The surface this nanobody covers on chloroplast outer envelope pore protein 21A, from flowering plants, is mostly β-strand, with adjoining loops and a little helix. Every structure and outcome described here is a computed prediction that has not been checked by measurement.

Target sequence: METSLRYATNSRSLKIHAKEKFPVNSKTRLQLHGELDTGAGVPSYFCAMIRYFFHEASTNLGVGLHYDKREKLRCLVRGKKKFPVITDEVVTFNIKGRCDFDQDLVQRNAKGAAEFDWNIWKFQKDQDLRLRIGYEMFEKVPYMQIRENNWTFNTNLKGKWNVRYDL

Starting nanobody: QVQLQESGGGLVQAGGSLRLSCAASGFTFKEFTMGWYRQAPGKEREFVAAIAYNGSADYADSVKGRFTISRDNAKNTVYLQMNSLKPEDTAVYYCAAEGSDDDDDIDYWGQGTQVTVSS

Structure prediction before any mutation:
Amino acid sequence: METSLRYATNSRSLKIHAKEKFPVNSKTRLQLHGELDTGAGVPSYFCAMIRYFFHEASTNLGVGLHYDKREKLRCLVRGKKKFPVITDEVVTFNIKGRCDFDQDLVQRNAKGAAEFDWNIWKFQKDQDLRLRIGYEMFEKVPYMQIRENNWTFNTNLKGKWNVRYDL
Amino acid sequence: QVQLQESGGGLVQAGGSLRLSCAASGFTFKEFTMGWYRQAPGKEREFVAAIAYNGSADYADSVKGRFTISRDNAKNTVYLQMNSLKPEDTAVYYCAAEGSDDDDDIDYWGQGTQVTVSS
């Protein structure tokens, strides 16, 4: 089980996130996510997702269910495709999308993004670094991510940021 | 720090065999599907094989029946046994750890090991 601590400007509370992955086979994975809001002392949400990996196409698709008290049950579908920008995979270009549907299968949210990842393994002897710059097409906002070992920092040009620490 | 270190590459005659190894550290090995990819000069990197923690394996059509992927979870090591090698198998072979979550934050790649198959 993977656990992390998370803090974001929109919630201003520390959250504990847990994720468990169950590989059904080399192409199919079941994922479960849960989050606890430490300020309120209650679960924020639960999510269950099945992901399928097309290794030769560097593509994955996922379908799942997401539940929280405010938005209730939602069905989600997502996909991501990676393209190498140069021959050594240090820089990749990714396209990704996600759609959420309510219980009547009415689309309630859509996201689509394009992003570049620059991966610097062994930046120093004990440091891995990733820089990500992207653009979310529905909200029309650029965003950036910096990851160093267990720390992940995300920000966008609308002033929202979050920090994650993997336990 | 994540490290993937390949070994076992080299020069071999057509019809020969090689065994590649990839030692992994710095992450929870059992939670990752491990794989091998290859890149020939002037071509895009292509999938070769992948193996889940439970031993379930998948292969590219071009290598089915000739290559076998395996993993030793106690040693955090993945292997690629390559038999009946052909000149078209010549490439740099990369070990990979498949990314894990909603962000698909990081696919980890090794530095690669050269395999050259002479006719």

Residues are numbered sequentially along each chain, not by an antibody scheme. Each candidate is made from the incumbent, the best design so far, and compared with it.

## Candidate 1: D107T

Should you expect D107T, in the binder's CDR3 loop, to boost binding? No, expect a decline. D107 forms a salt bridge with target K82, and with threonine the binder cannot be placed reliably. A neutral hydroxyl is probably a poor substitute for that charge.

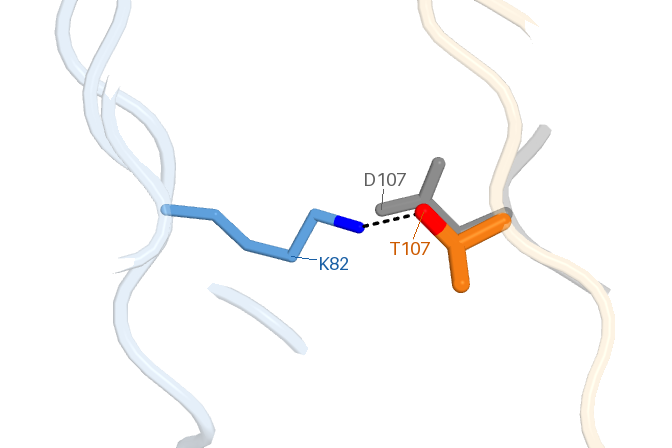
D107T beside target K82, with the old side chain gray, the new one orange and target residues blue. Throughout, dashed lines are the polar contacts of just the one model drawn; a bond that most other predictions lack is treated as absent in the text.

## Candidate 2: D58I and D101N

Do D58I in CDR2 and D101N in CDR3 bring stronger binding than the incumbent's? No, predicted binding weakens. D58 pairs with target K27, and D101 with target K19 and R164. Both swaps remove a negative charge, which may explain the uncertain pose that results, but neither can be blamed alone.

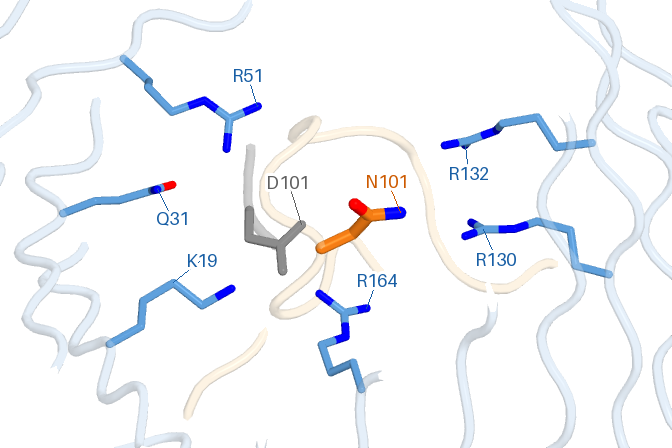
D101N laid onto the earlier design's pose, with target K19, R51 and R164.

## Candidate 3: E98Y

What's the verdict on E98Y, in CDR3? Unfavorable: weaker binding is predicted. E98 hydrogen-bonds to target H55, whereas the tyrosine variant finds no dependable position. Its large, rigid ring may fit poorly here.

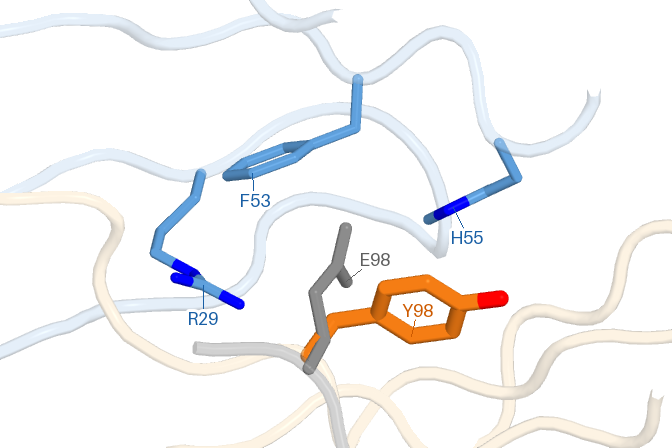
E98Y with target R29, F53 and H55.

## Candidate 4: D104F

Is D104F, in CDR3, likely to boost binding? No, a decline is expected. D104 only grazes target K80, R130 and R132, and the variant's placement is unclear, so contacts explain little. Perhaps an acid suits these basic neighbors even without close pairing.

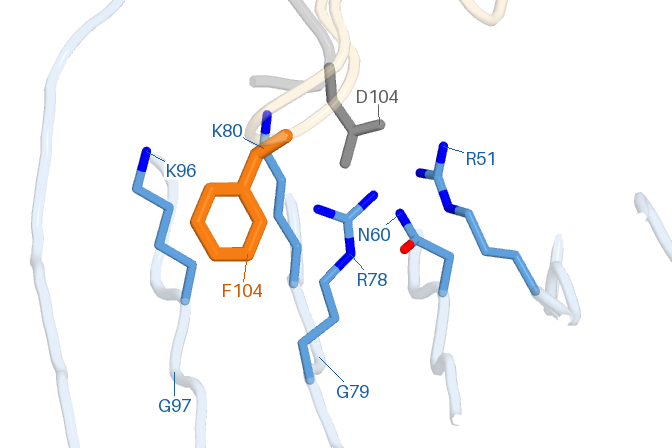
D104F with target R51, R78, K80 and K96.

## Candidate 5: E31K

Does E31K, in CDR1, strengthen binding? No, modelled binding weakens. E31 lies near the like-charged target E2, but it also hydrogen-bonds to the backbone of target M1 and rests against K21. Lysine yields no trustworthy pose, suggesting that those contacts outweigh any relief from repulsion.

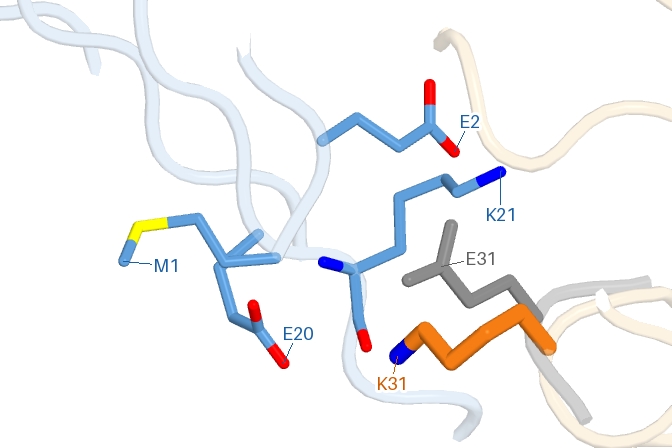
E31K laid onto the earlier design's pose, with target M1, E2, E20 and K21.

## Candidate 6: A57G and I106E

What's the verdict on A57G in CDR2 with I106E in CDR3? Unfavorable: computed binding is weaker. A57 skims target S26, while I106 lies against target R130 and R147. The variant does not dock convincingly. Glutamate may sacrifice nonpolar contact with the arginines, or glycine may loosen CDR2; the two effects cannot be separated.

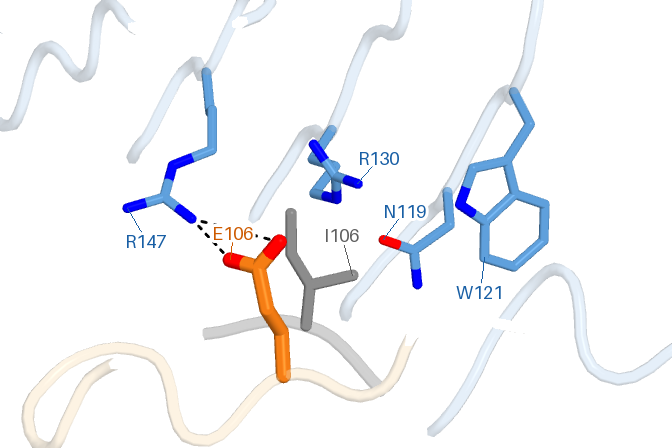
I106E with target N119, W121, R130 and R147.

## Candidate 7: S56R and A57G

Should you expect a boost from S56R and A57G, both in CDR2? No, expect weaker binding. S56 nestles against target N25 and hydrogen-bonds to the backbone of S26, which binder A57 also brushes. The new arrangement is uncertain, and either arginine's bulk or glycine's flexibility could be responsible.

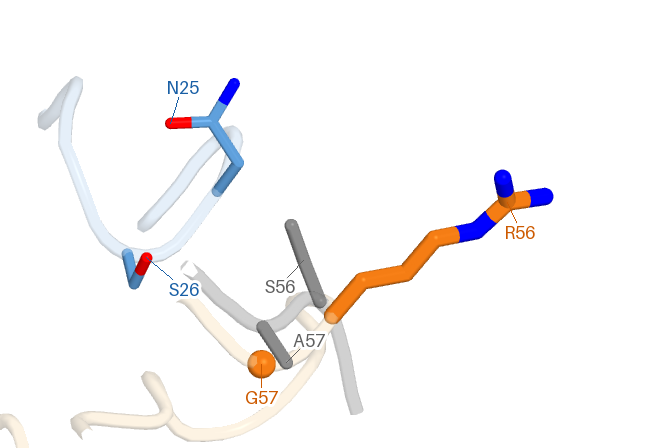
S56R and A57G with target N25 and S26.

## Candidate 8: S56T

Does S56T bring stronger binding than the incumbent's? No, predicted binding weakens. Threonine retains the hydroxyl that serine offers near target N25 and S26, yet no reliable complex emerges. Together with the arginine result, this suggests little room for a larger side chain.

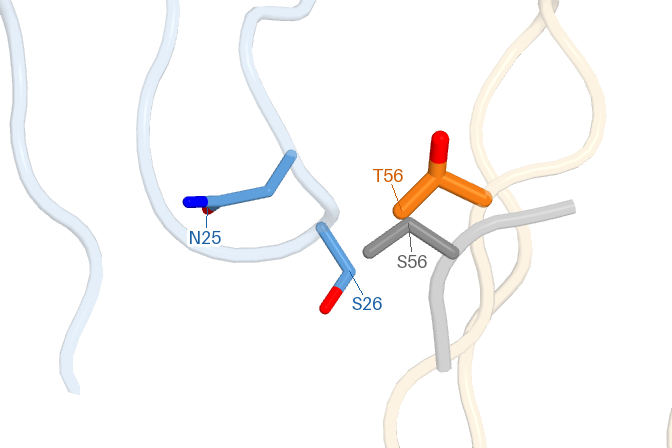
S56T with target N25 and S26.

## Candidate 9: Y59W and D104W

What's the verdict on Y59W in CDR2 with D104W in CDR3? Unfavorable: weaker binding is expected. Y59 scarcely reaches target E56, and D104 only skirts its basic target neighbors. The variant's pose is doubtful. The result echoes D104F, although either tryptophan could be the cause.

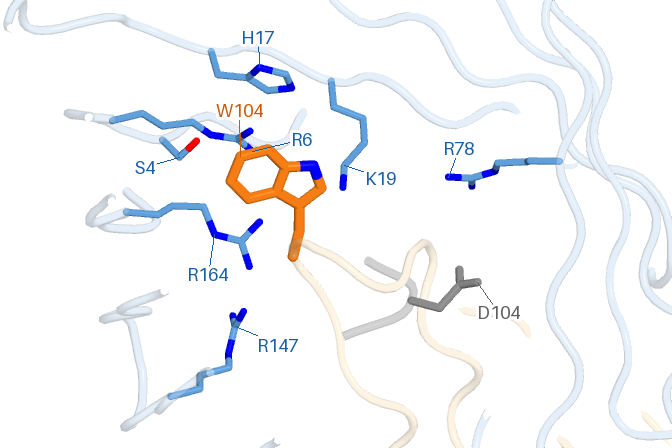
D104W laid onto the earlier design's pose, with target R6, H17, K19 and R164.

## Candidate 10: D104E

Should you expect D104E to boost binding? No, expect little change. The longer acid turns glancing contacts into a hydrogen bond with target Q145 and a salt bridge with R164. Meanwhile, binder framework residue R45 loses its salt bridge to target E89, possibly cancelling the gain. The incumbent keeps D104.

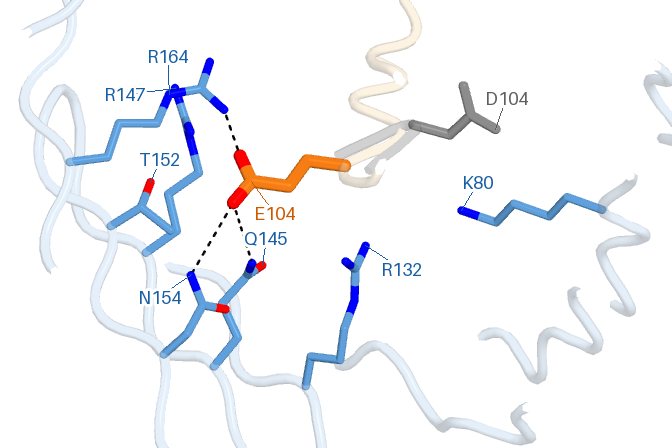
D104E with target K80, R132, Q145 and R164.

## Candidate 11: E98Y and G99Q

Do E98Y and G99Q, adjacent in CDR3, strengthen binding? No, computed binding weakens. E98 bonds to target H55 and G99 lightly touches target R29, but their replacements cannot be located with confidence. Tyrosine is already unfavorable alone, and glutamine does not rescue it.

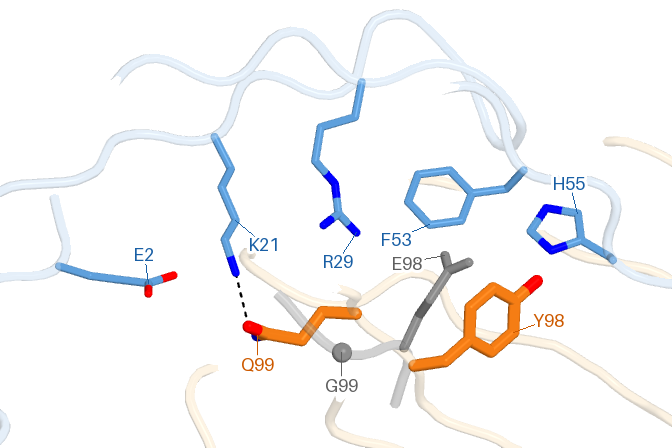
E98Y and G99Q with target K21, R29, F53 and H55.

## Candidate 12: D105Q

What's the verdict on D105Q, in CDR3? Unfavorable: predicted binding falls. D105 hydrogen-bonds to target R130 through its backbone, which glutamine could also do, so that contact does not explain the variant's unsettled pose. Losing negative charge near a basic surface is a plausible cause.

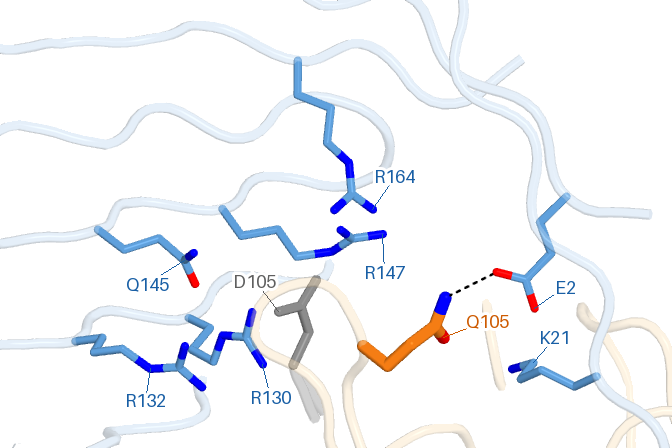
D105Q with target K21, R130, R132 and R164.

## Candidate 13: T33I and E98L

Should you expect T33I in CDR1 with E98L in CDR3 to boost binding? Yes, a large boost is predicted. T33 hardly meets target S26 and R29, whereas I33 settles against target P23, S26 and F53. L98 trades glutamate's hydrogen bond with target H55 for a backbone bond to R29.

Elsewhere, binder A50 meets target H55, and binder D101 and D102 gain salt bridges to target K21 and R51, respectively. Binder R45 loses its bridge to target E89. Aliphatic side chains probably suit the nonpolar patch around target P23 and F53, though neither swap earns the credit alone. Both carry forward in the new incumbent.

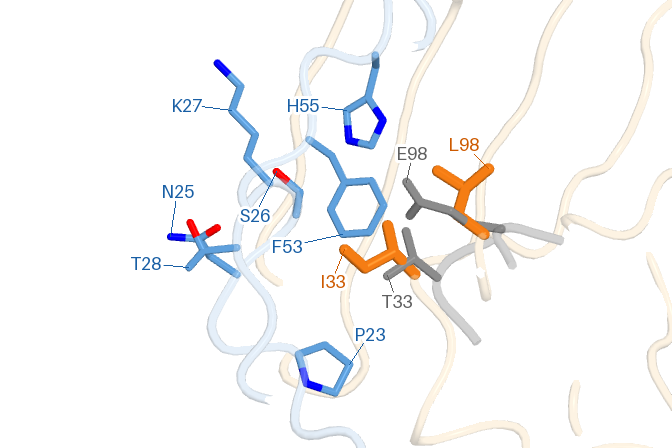
T33I and E98L with target P23, S26, F53 and H55.

## Candidate 14: D101Q

Does D101Q, in CDR3, bring stronger binding than the new incumbent's? No, modelled binding weakens. Salt bridges to target K19 and K21 give way to a hydrogen bond with N60. Binder G99 and S100 lose backbone bonds to target K21 and R29, and binder D102 no longer rests on target R78. Although binder I106 gains contact with target W121, the charge at 101 seems important for holding the loop in place.

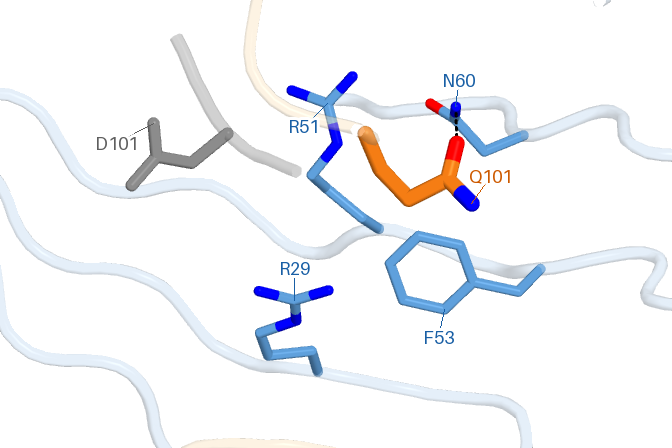
D101Q with target R29, R51, F53 and N60, the old binder laid onto the new pose.

## Candidate 15: I51S

What's the verdict on I51S, in CDR2? Indifferent: no real change in binding is predicted. Isoleucine and serine both make only marginal contact with target S26, so this side chain probably contributes little to the interface. The incumbent keeps I51.

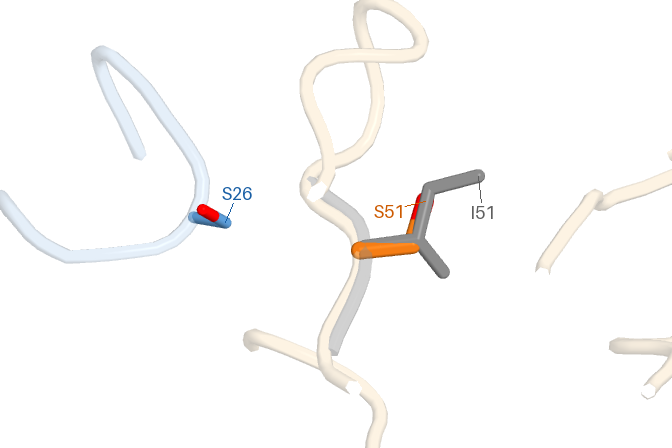
I51S with target S26.

## Candidate 16: S100D

Is S100D, in CDR3, likely to boost binding? Yes, a boost is expected. Serine hydrogen-bonds to target K82, while aspartate forms salt bridges with both K82 and K80 and lies against the latter. The backbone keeps its bond to target R29 and adds one to R51.

Binder D103 also gains a bridge to target R164. Binder Q1 loses its hydrogen bond to target D128, and binder E31 and I33 lose packing against target E2 and F53, respectively. Placing an acid between the lysines apparently outweighs these losses, and D100 joins the incumbent.

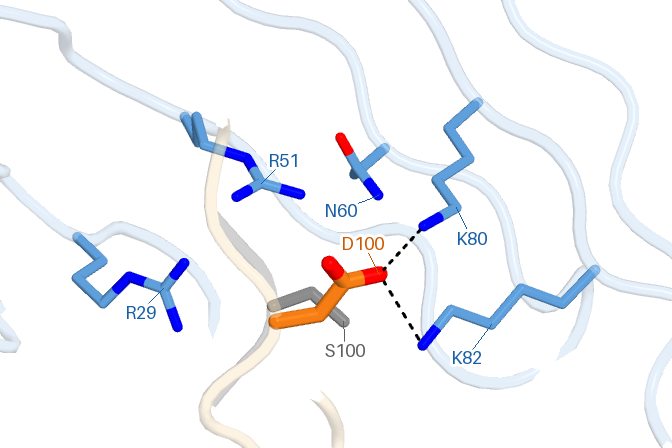
S100D with target R29, R51, N60, K80 and K82.

## Candidate 17: D58H

Does D58H, in CDR2, strengthen binding? No, predicted binding weakens. Histidine still leans on target K27, but exchanges the salt bridge for a hydrogen bond to target E56. Binder I33 regains target F53, and the backbone of binder D104 bonds to target R132, yet these seem not to repay the lost charge pair. D58 stays.

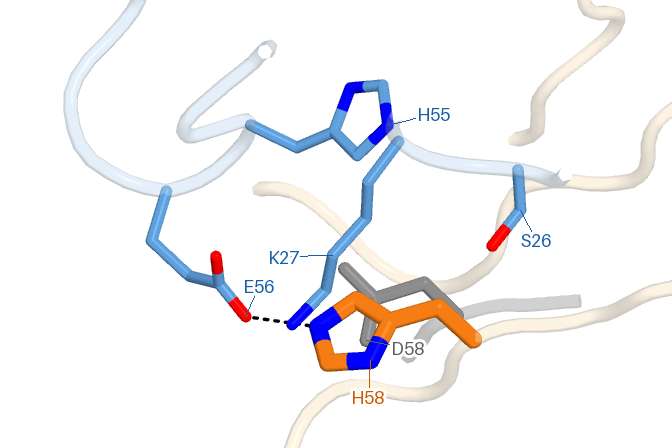
D58H with target S26, K27, H55 and E56.

## Candidate 18: D103W

What's the verdict on D103W, in CDR3? Favorable: stronger binding is predicted. D103 forms salt bridges with target R6, K19 and R164 and touches H33. Tryptophan occupies a different site, lying across target K96, G97, R98 and K111, with its backbone bonded to K96. Its broad ring probably suits the flat space over glycine and the long neighboring side chains.

Binder Q1 and T28 gain backbone bonds to target N150 and E2, and binder E31 meets target E20. Binder G99 and D104 lose backbone bonds to target K21 and R130, and binder D105 loses its bridge to target K21. The swap is kept.

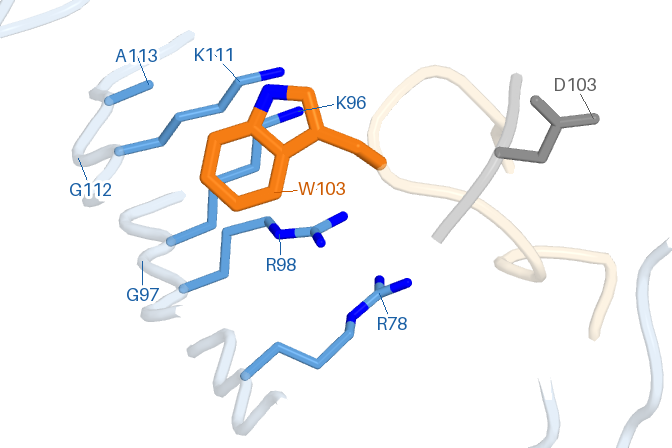
D103W with target K96, G97, R98 and K111, the old binder laid onto the new pose.

## What this target wants

The best design overall carries T33I, E98L, S100D and D103W, and is predicted to bind far better than the start.

Final nanobody: QVQLQESGGGLVQAGGSLRLSCAASGFTFKEFIMGWYRQAPGKEREFVAAIAYNGSADYADSVKGRFTISRDNAKNTVYLQMNSLKPEDTAVYYCAALGDDDWDDIDYWGQGTQVTVSS

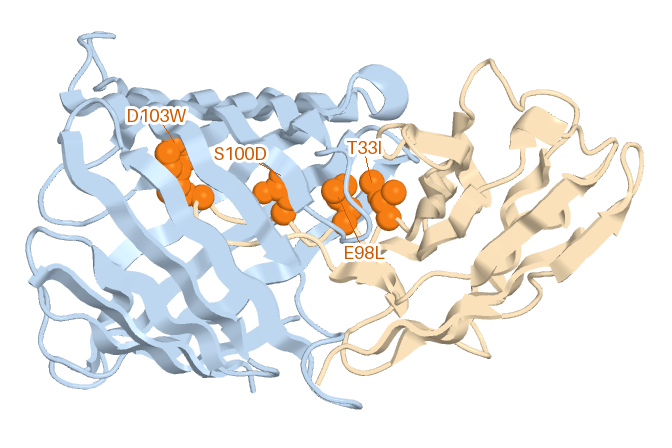
The final complex, with the target pale blue, the binder pale orange and the side chains that differ from the start as orange spheres.

The predictions favor an acidic CDR3 against the target's basic strands. Binder D100 pairs with target R51, K80 and K82; D101 with target K19, K21 and R29; D105 with target K19 and R164; and D107 with target K82. In CDR2, D58 pairs with target K27. Binder position 104 accepts either acid.

They also favor nonpolar side chains at particular binder positions: isoleucine at 33 together with leucine at 98 near target P23 and F53, and tryptophan at 103 over target G97. Binder I106 keeps its place against target R130 and R147, while E31 and the small S56 hydrogen-bond to the target's backbone.

On the binder, the predictions discourage neutralizing 58, 101, 105 or 107, reversing the charge at 31, enlarging 56, and putting tyrosine at 98 or an aromatic ring at 104. Judge each position by its surroundings, since tryptophan is favored at 103 while its immediate neighbor does better as an acid.